Side-chain variants of a nanobody against a Prevotellaceae DNA repair methyltransferase

A binder at this site had to cover a surface made largely of loops, where alanine and glycine offered little side chain to hold and nonpolar patches lay beside polar backbone groups. The target was methylated-DNA--[protein]-cysteine S-methyltransferase from Prevotellaceae, possibly a single domain of it, and the binder was a nanobody of 116 residues. All structures and outcomes here were computed, and none was checked by experiment.

Target sequence: MKSAAQIFTQPYHSPCGEMVLGDYAGKLCLCDWANGKHRRRNDQRIQHFFNARYVCGSTPLLQATAKELDAWFAGALVQFNLPLAMAGTPFQQRVWNALLATPYGQTTSYTDVARAAGCSNGVRAVAQAIGANSICIIVPCHRVIGLDGTLTGFAAGVSTKRFLLRIEGVDV

Starting nanobody: QLQLVESGGGLVQAGGSMRLSCAASGTISNYSMGWHRQAPGKQRELVAKISSLGIVYDDSVKGRFTISRDNTKNTVYLQMNSLKVEDTAVYYCAALDFGYEYRLYWGQGTQVTVSS

Folding the sequences together gives this model.
């Protein structure tokens, strides 16, 4: 097992909270809330999955990511064009890919994500996988809400989830 | 409180054109202005947005619709060309305030009906 692999990390100062961006081998593997509920667990999973360690540093990918996030927060970008490296189990990756299919400015339910991920009977497990998303905004876990319209939960808090949805024109 | 009033909707034949207007009660130069639409039984979806950083369109309308703004008149426009039956929806003007709380304002909507 080689320990030479590196994930370059850089802060991103978003309008609604501090984030950390991470680059593994030219692909975005981390865009997470600096003080998010699952930050430490996510960091452990990502470094273990890639057999890599975080190293502070900027890269062309992270600069491009920050520019797309700036445009997204300004309402000037509706679809990210960034290569992703998803550090998760095959089940987690199916769930996160189902999230990517949710259109900008629309919401979905945990039940619909479960069906899209091929796990219609596992809504609780799907909710856990959604909460484990460490490429926030770009993998749009904020678009999943309760069937009754409740925001239910979010790693950076419900007020952050509301702001992200409002940027996309969702009235919550 | 910013108020938005849409106008210009109505009935049009497929292949036709229509222009929607959105008059704002105040200065819009610092807002991200947009048009959204909602067809029966569907969620409201983005059509187009315009801000100081640029213009975006949903793929379904790209090349057919044009968003523009006149900050001196506090008005946003949506020029819709080559209309299709699937463009039938209520069209809403939206303003996103980039200020302190990212407040979102909506108009009451204008119906666009495209007949075949």
């Amino acid at each position: 097992m080689k320990s030479a692999a590196q994930i370059f990390t850089q802060p991103y100062h978003s309008p609604c909270g501090e984030m950390v961006l991470g680059d593994y081998a030219g692909k975005l593997c981390l865009c997470d809330w600096a003080n998010g509920k699952h930050r430490r667990r996510n960091d452990q999973r990502i470094q273990h999955f890639f057999n890599a360690r975080y190293v502070c540093g900027s890269t062309p990918l992270l600069q491009a990511t920050a520019k797309e996030l700036d445009a997204w927060f300004a309402g000037a970008l509706v679809q990210f064009n960034l290569p992703l490296a998803m550090a998760g189990t095959p089940f987690q990756q199916r769930v996160w890919n189902a999230l990517l299919a949710t259109p900008y400015g629309q919401t979905t339910s945990y039940t619909d994500v479960a069906r899209a991920a091929g796990c219609s009977n596992g809504v609780r497990a799907v909710a856990q996988a959604i909460g484990a998303n460490s490429i926030c905004i770009i993998v749009p876990c904020h678009r999943v809400i309760g069937l009754d319209g409740t925001l239910t939960g979010f790693a950076a808090g419900v007020s952050t989830k509301r702001f992200l949805l409002r940027i996309e024109g969702v009235d919550v | 409180q910013l108020q938005l009033v849409e106008s210009g909707g109505g009935l049009v034949q497929a292949g036709g054109s229509m222009r929607l207007s959105c008059a704002a009660s105040g200065t819009i130069s610092n807002y991200s202005m947009g048009w959204h639409r909602q067809a029966p039984g569907k969620q409201r979806e983005l059509v187009a947005k315009i801000s100081s950083l640029g213009i975006v369109y949903d793929d379904s309308v790209k090349g057919r619709f044009t968003i523009s703004r006149d900050n001196t008149k506090n008005t946003v426009y949506l020029q819709m060309n080559s209309l299709k039956v699937e463009d039938t929806a209520v069209y809403y003007c939206a303003a996103l305030d980039f200020g302190y709380e990212y407040r979102l304002y909506w108009g009451q909507g204008t119906q666009v009906t495209v007949s075949s």

Residues were numbered sequentially along each chain, without an antibody numbering scheme. In the starting model, the nanobody's CDR2 lay along the target stretch from Ala74 to Val78, while CDR3 reached target Pro15, Ala74, Ile167 and Gly169. The framework also took part: Gln43 hydrogen-bonded to target Thr107, Leu46 rested on target Val78 and Tyr104, and Trp106 met target Gly169 and Asp171. Each mutant was made from, and compared with, the best design so far, called the incumbent.

K49W, in CDR2, was a poorer predicted binder than the starting design. Binder Lys49 had lain against target Gly75 and hydrogen-bonded to target Tyr104 and the backbone of Ile167. With tryptophan there, the nanobody could not be placed reliably. A rigid indole probably could not reproduce the reach of a flexible chain whose amino group can serve several acceptors.

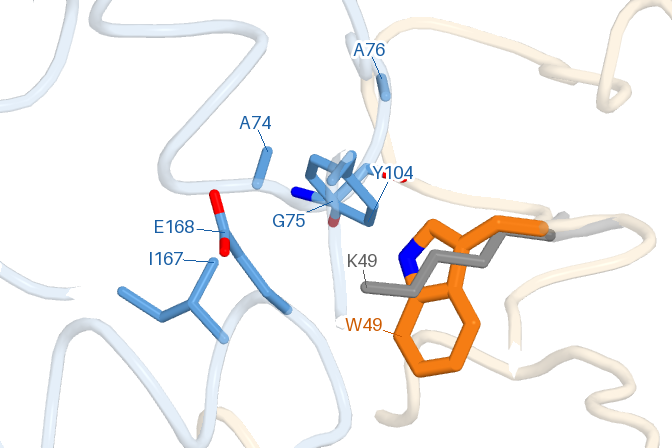
K49W laid onto the earlier design's pose near target Gly75, Tyr104 and Ile167, with the old side chain gray, the new one orange and target residues blue. Throughout, dashed lines are the polar contacts of just the one model drawn; the text counts only contacts that most of the models share.

S51E, also in CDR2, came out behind in the prediction. Binder Ser51 had only grazed target Ala74 and Ala76, and the mutant had no dependable binding geometry. Glutamate may have been too long for the space, and neither alanine offered a partner for its charge.

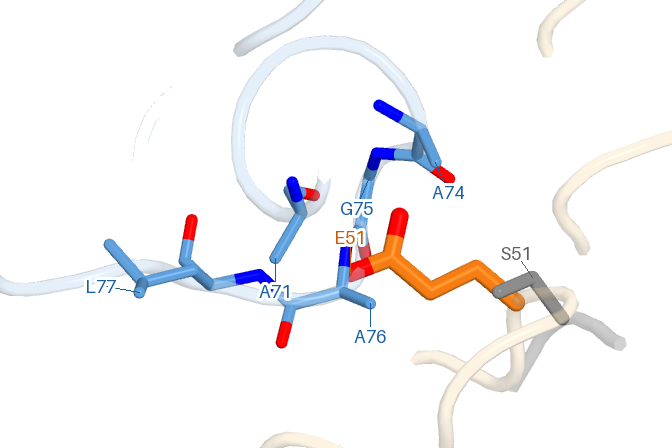
S51E laid onto the earlier design's pose, beside target Ala74, Gly75 and Ala76.

S32E/Y102A, spanning CDR1 and CDR3, was predicted to be deleterious. Binder Ser32 had brushed target Ala74 and Gly75, while binder Tyr102 had leaned on target Pro15 and Ile167. The new complex was too uncertain to assign contacts. Losing the aromatic ring, adding a charge beside an uncharged stretch, or both could have been responsible.

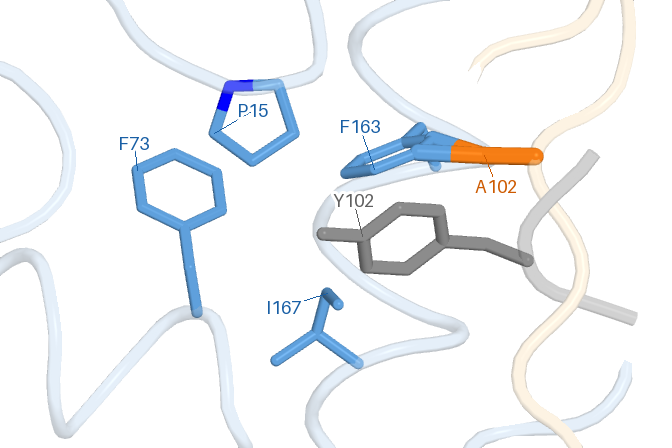
The Y102A mutation with target Pro15, Phe163 and Ile167.

With S32Y/F98Y, the nanobody came out behind the incumbent, which remained the starting design. Binder Phe98 in CDR3 had rested on target Ala74, the same residue that binder Ser32 skimmed. Both mutations thus added bulk and tyrosine's polar tip around one small side chain. Crowding was plausible, although the prediction settled on no clear arrangement that could show it.

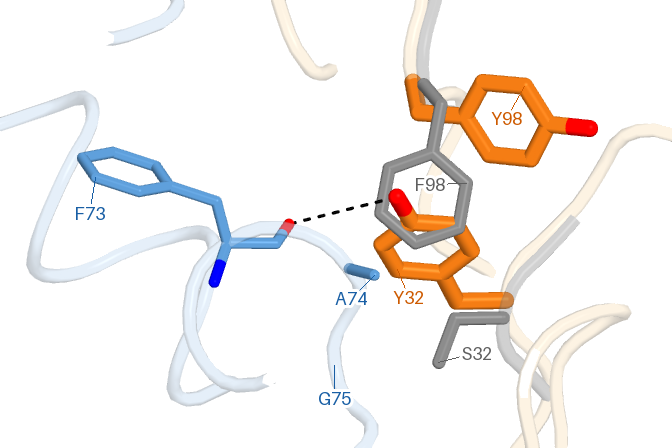
S32Y/F98Y beside target Phe73, Ala74 and Gly75.

V56I/F98L, in CDR2 and CDR3, was a far better predicted binder and became the incumbent. Binder Val56 had contacted target Ala76 and Val78, and isoleucine kept both while also reaching Leu77. Binder Leu98 retained the contact with target Ala74, and binder Leu104 gained one with target Arg166. The extra carbon at position 56 may have filled space along the loop, and leucine may have fitted against alanine more easily than a broad ring. Neither mutation was tested alone, so the gain belonged to the pair.

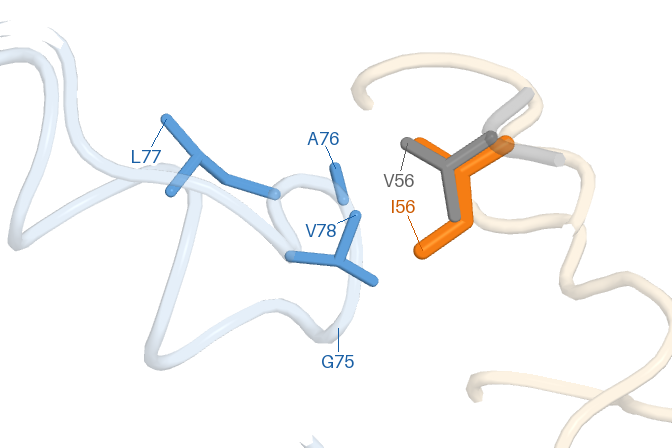
The V56I mutation against target Ala76, Leu77 and Val78.

K49Q/I56L was predicted to be severely damaging. It altered both the binder lysine that bridged target Tyr104 and Ile167 and the isoleucine that lay along target Ala76 to Val78, and no trustworthy complex emerged. Glutamine can donate hydrogen bonds but is shorter than lysine and uncharged, while leucine branches farther from the backbone than isoleucine. Either difference could have spoiled the fit.

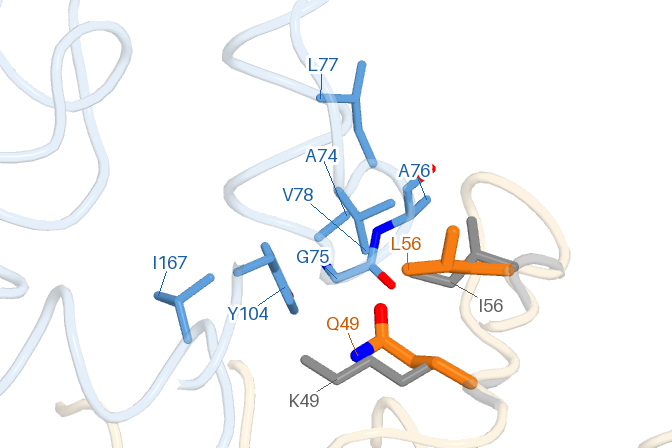
K49Q/I56L laid onto the earlier design's pose, with target Ala76, Val78, Tyr104 and Ile167.

G54D/Y102R came out far behind in the prediction. Binder Gly54 in CDR2 had made no consistent target contact, whereas binder Tyr102 touched target Pro15, Phe163 and Ile167 in this incumbent. The mutant's placement was unresolved. Arginine probably suited that nonpolar cluster poorly, although replacing glycine could also have restricted the shape of CDR2.

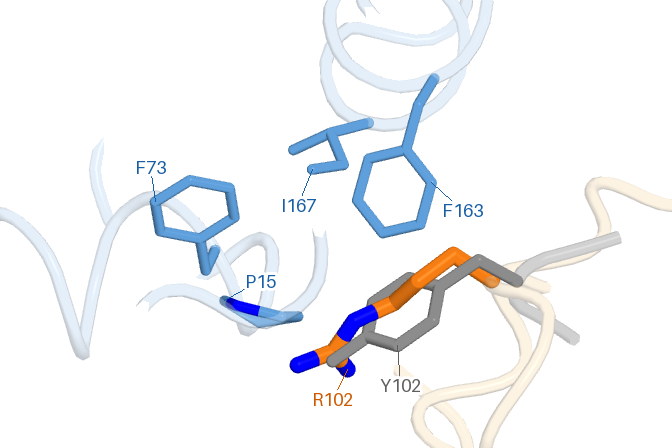
The Y102R mutation near target Pro15, Phe163 and Ile167.

L98Q made the nanobody a poorer predicted binder. Binder Leu98 had sat against target Ala74, and glutamine exchanged that contact for a hydrogen bond to the backbone of target Phe73. The new bond apparently did not repay the lost nonpolar contact and the cost of taking an amide out of water, so leucine stayed.

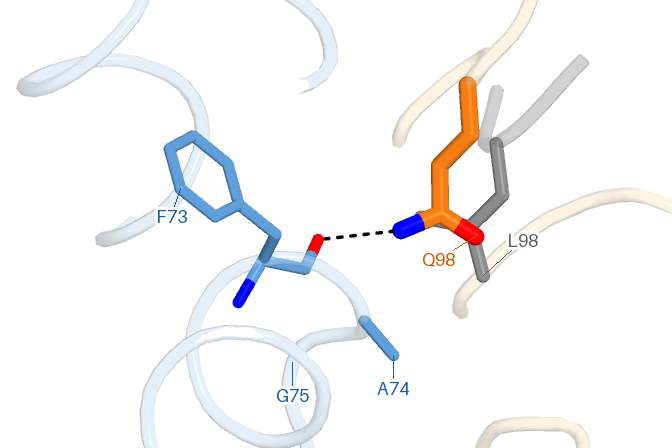
L98Q beside target Phe73, Ala74 and Gly75.

For S51I/L53W, both in CDR2, the predicted effect was strongly deleterious. Binder Leu53 had covered target Ala74 and Ala76, with binder Ser51 just reaching the same pair. The mutant could not be positioned with confidence. Enlarging two neighbouring side chains over such small residues may have held the rest of CDR2 away from the surface.

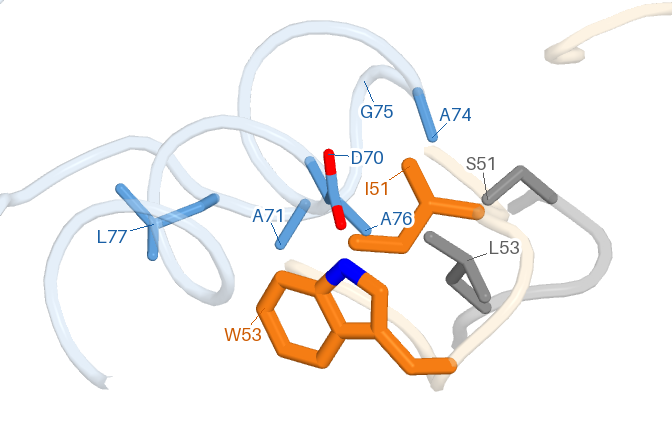
S51I/L53W laid onto the earlier design's pose, near target Ala71, Ala74 and Ala76.

K49G/L53N was a much poorer predicted binder. Glycine removed the binder side chain that had hydrogen-bonded to target Tyr104 and Ile167, and asparagine put a polar group where leucine had met target Ala74 and Ala76. No reliable complex was obtained. The result fitted a need for binder Lys49, though the second mutation may have shared the blame.

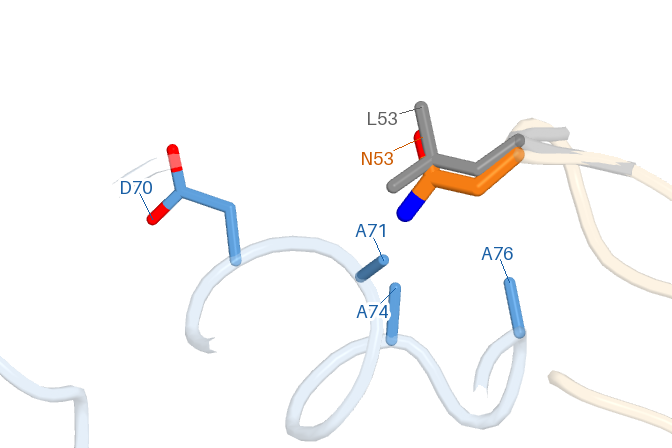
The L53N mutation laid onto the earlier design's pose, with target Asp70, Ala71, Ala74 and Ala76.

Y100Q, in CDR3, was predicted to be beneficial and was carried forward. Neither tyrosine nor glutamine at this binder position made a persistent contact with the target, so the contacts did not explain the gain. An indirect effect on the conformation of CDR3 was one possibility.

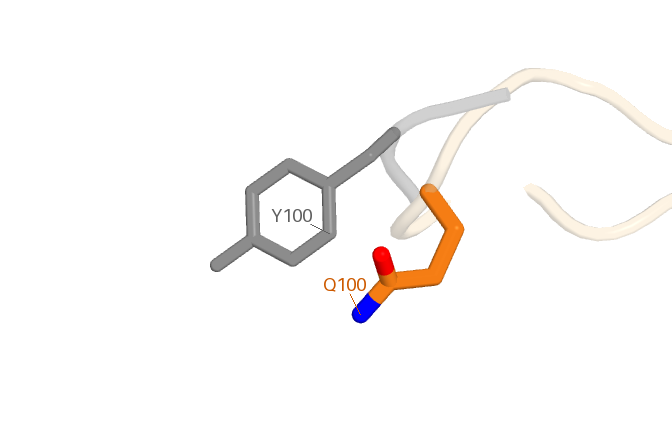
Y100Q, with no target residue close enough to be drawn.

The prediction put S32D/L96K far behind the new incumbent. Binder Leu96 in CDR3 had pressed against target Ile167, and binder Ser32 had lain at the edge of target Ala74 and Gly75. The mutant gave no credible binding geometry. Both mutations brought charge to uncharged contacts, where shedding water would probably have been costly.

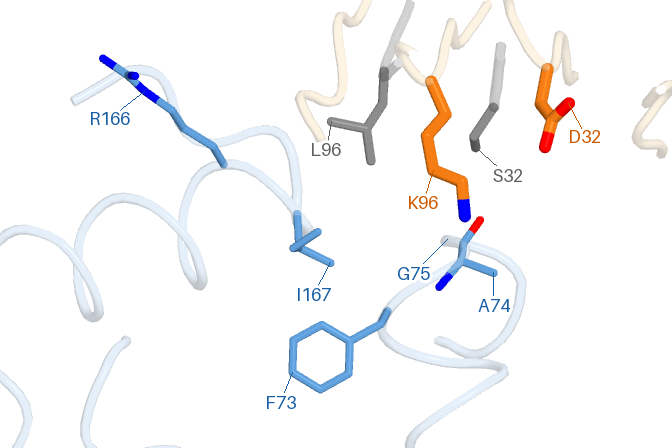
S32D/L96K with target Ala74, Gly75, Arg166 and Ile167.

S32V/L53V came out ahead in the prediction, and both mutations joined the incumbent. Binder Val32 touched target Ala74 and Gly75 as lightly as serine had, while binder Val53 kept target Ala76 and gave up Ala74. Elsewhere, binder Glu101 gained a backbone hydrogen bond to target Arg166, and binder Tyr102 left target Pro15 and picked up Cys16 and Arg166. Binder Lys49 lost its contact with target Gly75, as did binder Leu104 with target Arg166. The compact valines may have let the nanobody settle a little differently, but their separate contributions were unknown.

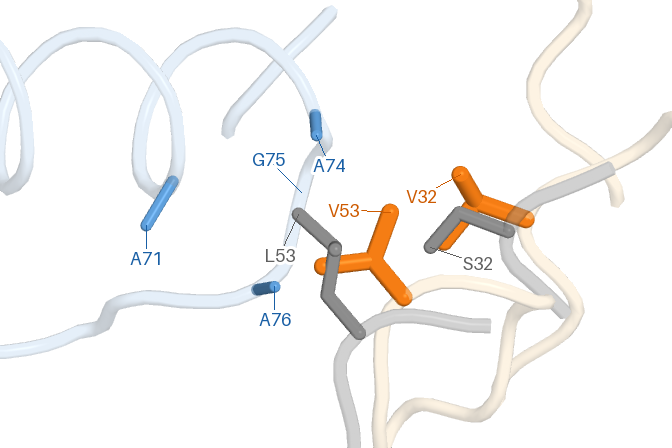
S32V/L53V near target Ala71, Ala74, Gly75 and Ala76.

I56Y was predicted to be highly damaging. Binder Ile56 contacted target Ala76 and Val78 in this incumbent, and tyrosine kept only Val78. Binder Lys49 also traded its hydrogen bond to the backbone of target Ile167 for one to the backbone of Gly75, while binder Tyr102 regained target Pro15. The large ring seemed to have fitted the loop badly and disturbed contacts beyond its own.

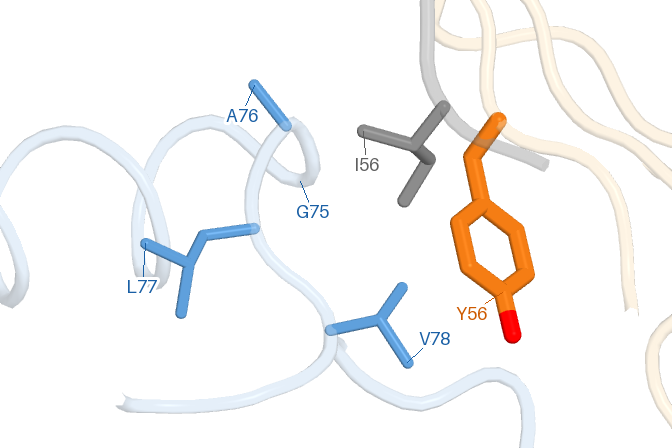
I56Y against target Ala76, Leu77 and Val78.

S51Q/Y102T yielded a far poorer predicted binder. Binder Tyr102 had spanned target Cys16, Phe163, Arg166 and Ile167, and binder Ser51 had made only glancing contact with target Ala74. The mutant's contacts could not be established. Threonine was probably too short to replace the ring, and glutamine may have crowded the serine's position.

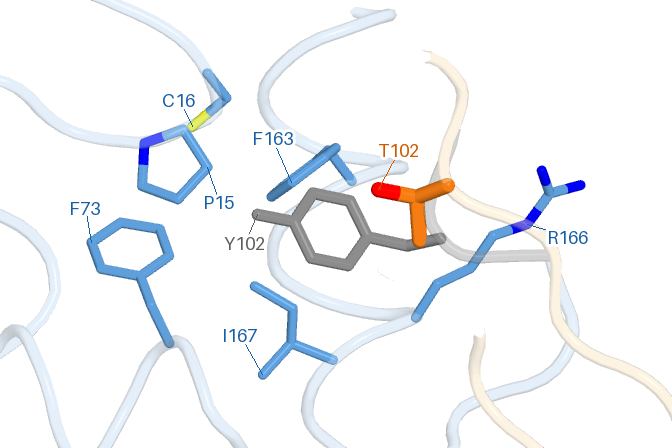
The Y102T mutation with target Cys16, Phe163, Arg166 and Ile167.

The best design overall carried S32V/L53V/V56I/F98L/Y100Q. It was a far better predicted binder than the starting nanobody, and its interface was modelled with confidence.

Final nanobody: QLQLVESGGGLVQAGGSMRLSCAASGTISNYVMGWHRQAPGKQRELVAKISSVGIIYDDSVKGRFTISRDNTKNTVYLQMNSLKVEDTAVYYCAALDLGQEYRLYWGQGTQVTVSS

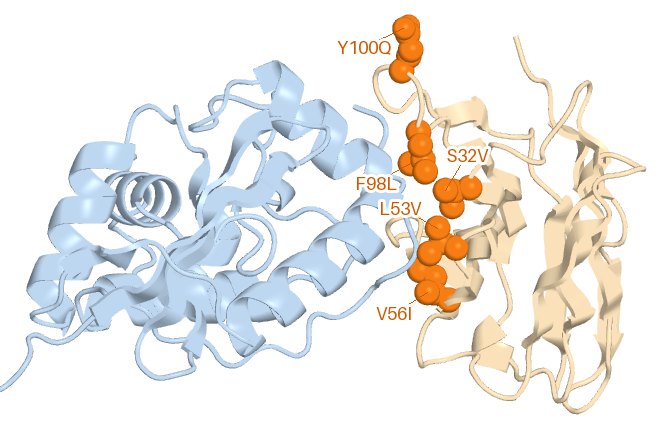
The whole final complex, with the target pale blue, the binder pale orange and the side chains that differ from the start as orange spheres.

Taken together, the predictions favored a mostly nonpolar interface held by a few well-placed hydrogen bonds. Binder Lys49 linked target Tyr104 to the backbone of target Ile167, and every mutant that replaced it fell behind. Along target Ala74 to Val78, the preferred binder side chains were aliphatic and of modest size: Ile56, Leu98 and the pair Val32 and Val53. Against the target helix bearing Phe163 and Ile167, the predictions favored keeping the binder's aromatic Tyr102 and aliphatic Leu96, although these were changed only in double mutants. Binder Gln43, Leu46, Glu101 and Leu104 completed the modelled interface but were never varied, and glutamine was preferred to tyrosine at position 100 despite making no lasting contact.

The predictions argued against enlarging binder Ser51, putting large rings at binder positions 49, 53 or 56, and setting charges against the target's small or nonpolar residues. They also disfavored giving up nonpolar contact at binder position 98 for a hydrogen bond. These cautions were firmest where a single mutation isolated the effect, as with K49W, S51E, I56Y and L98Q.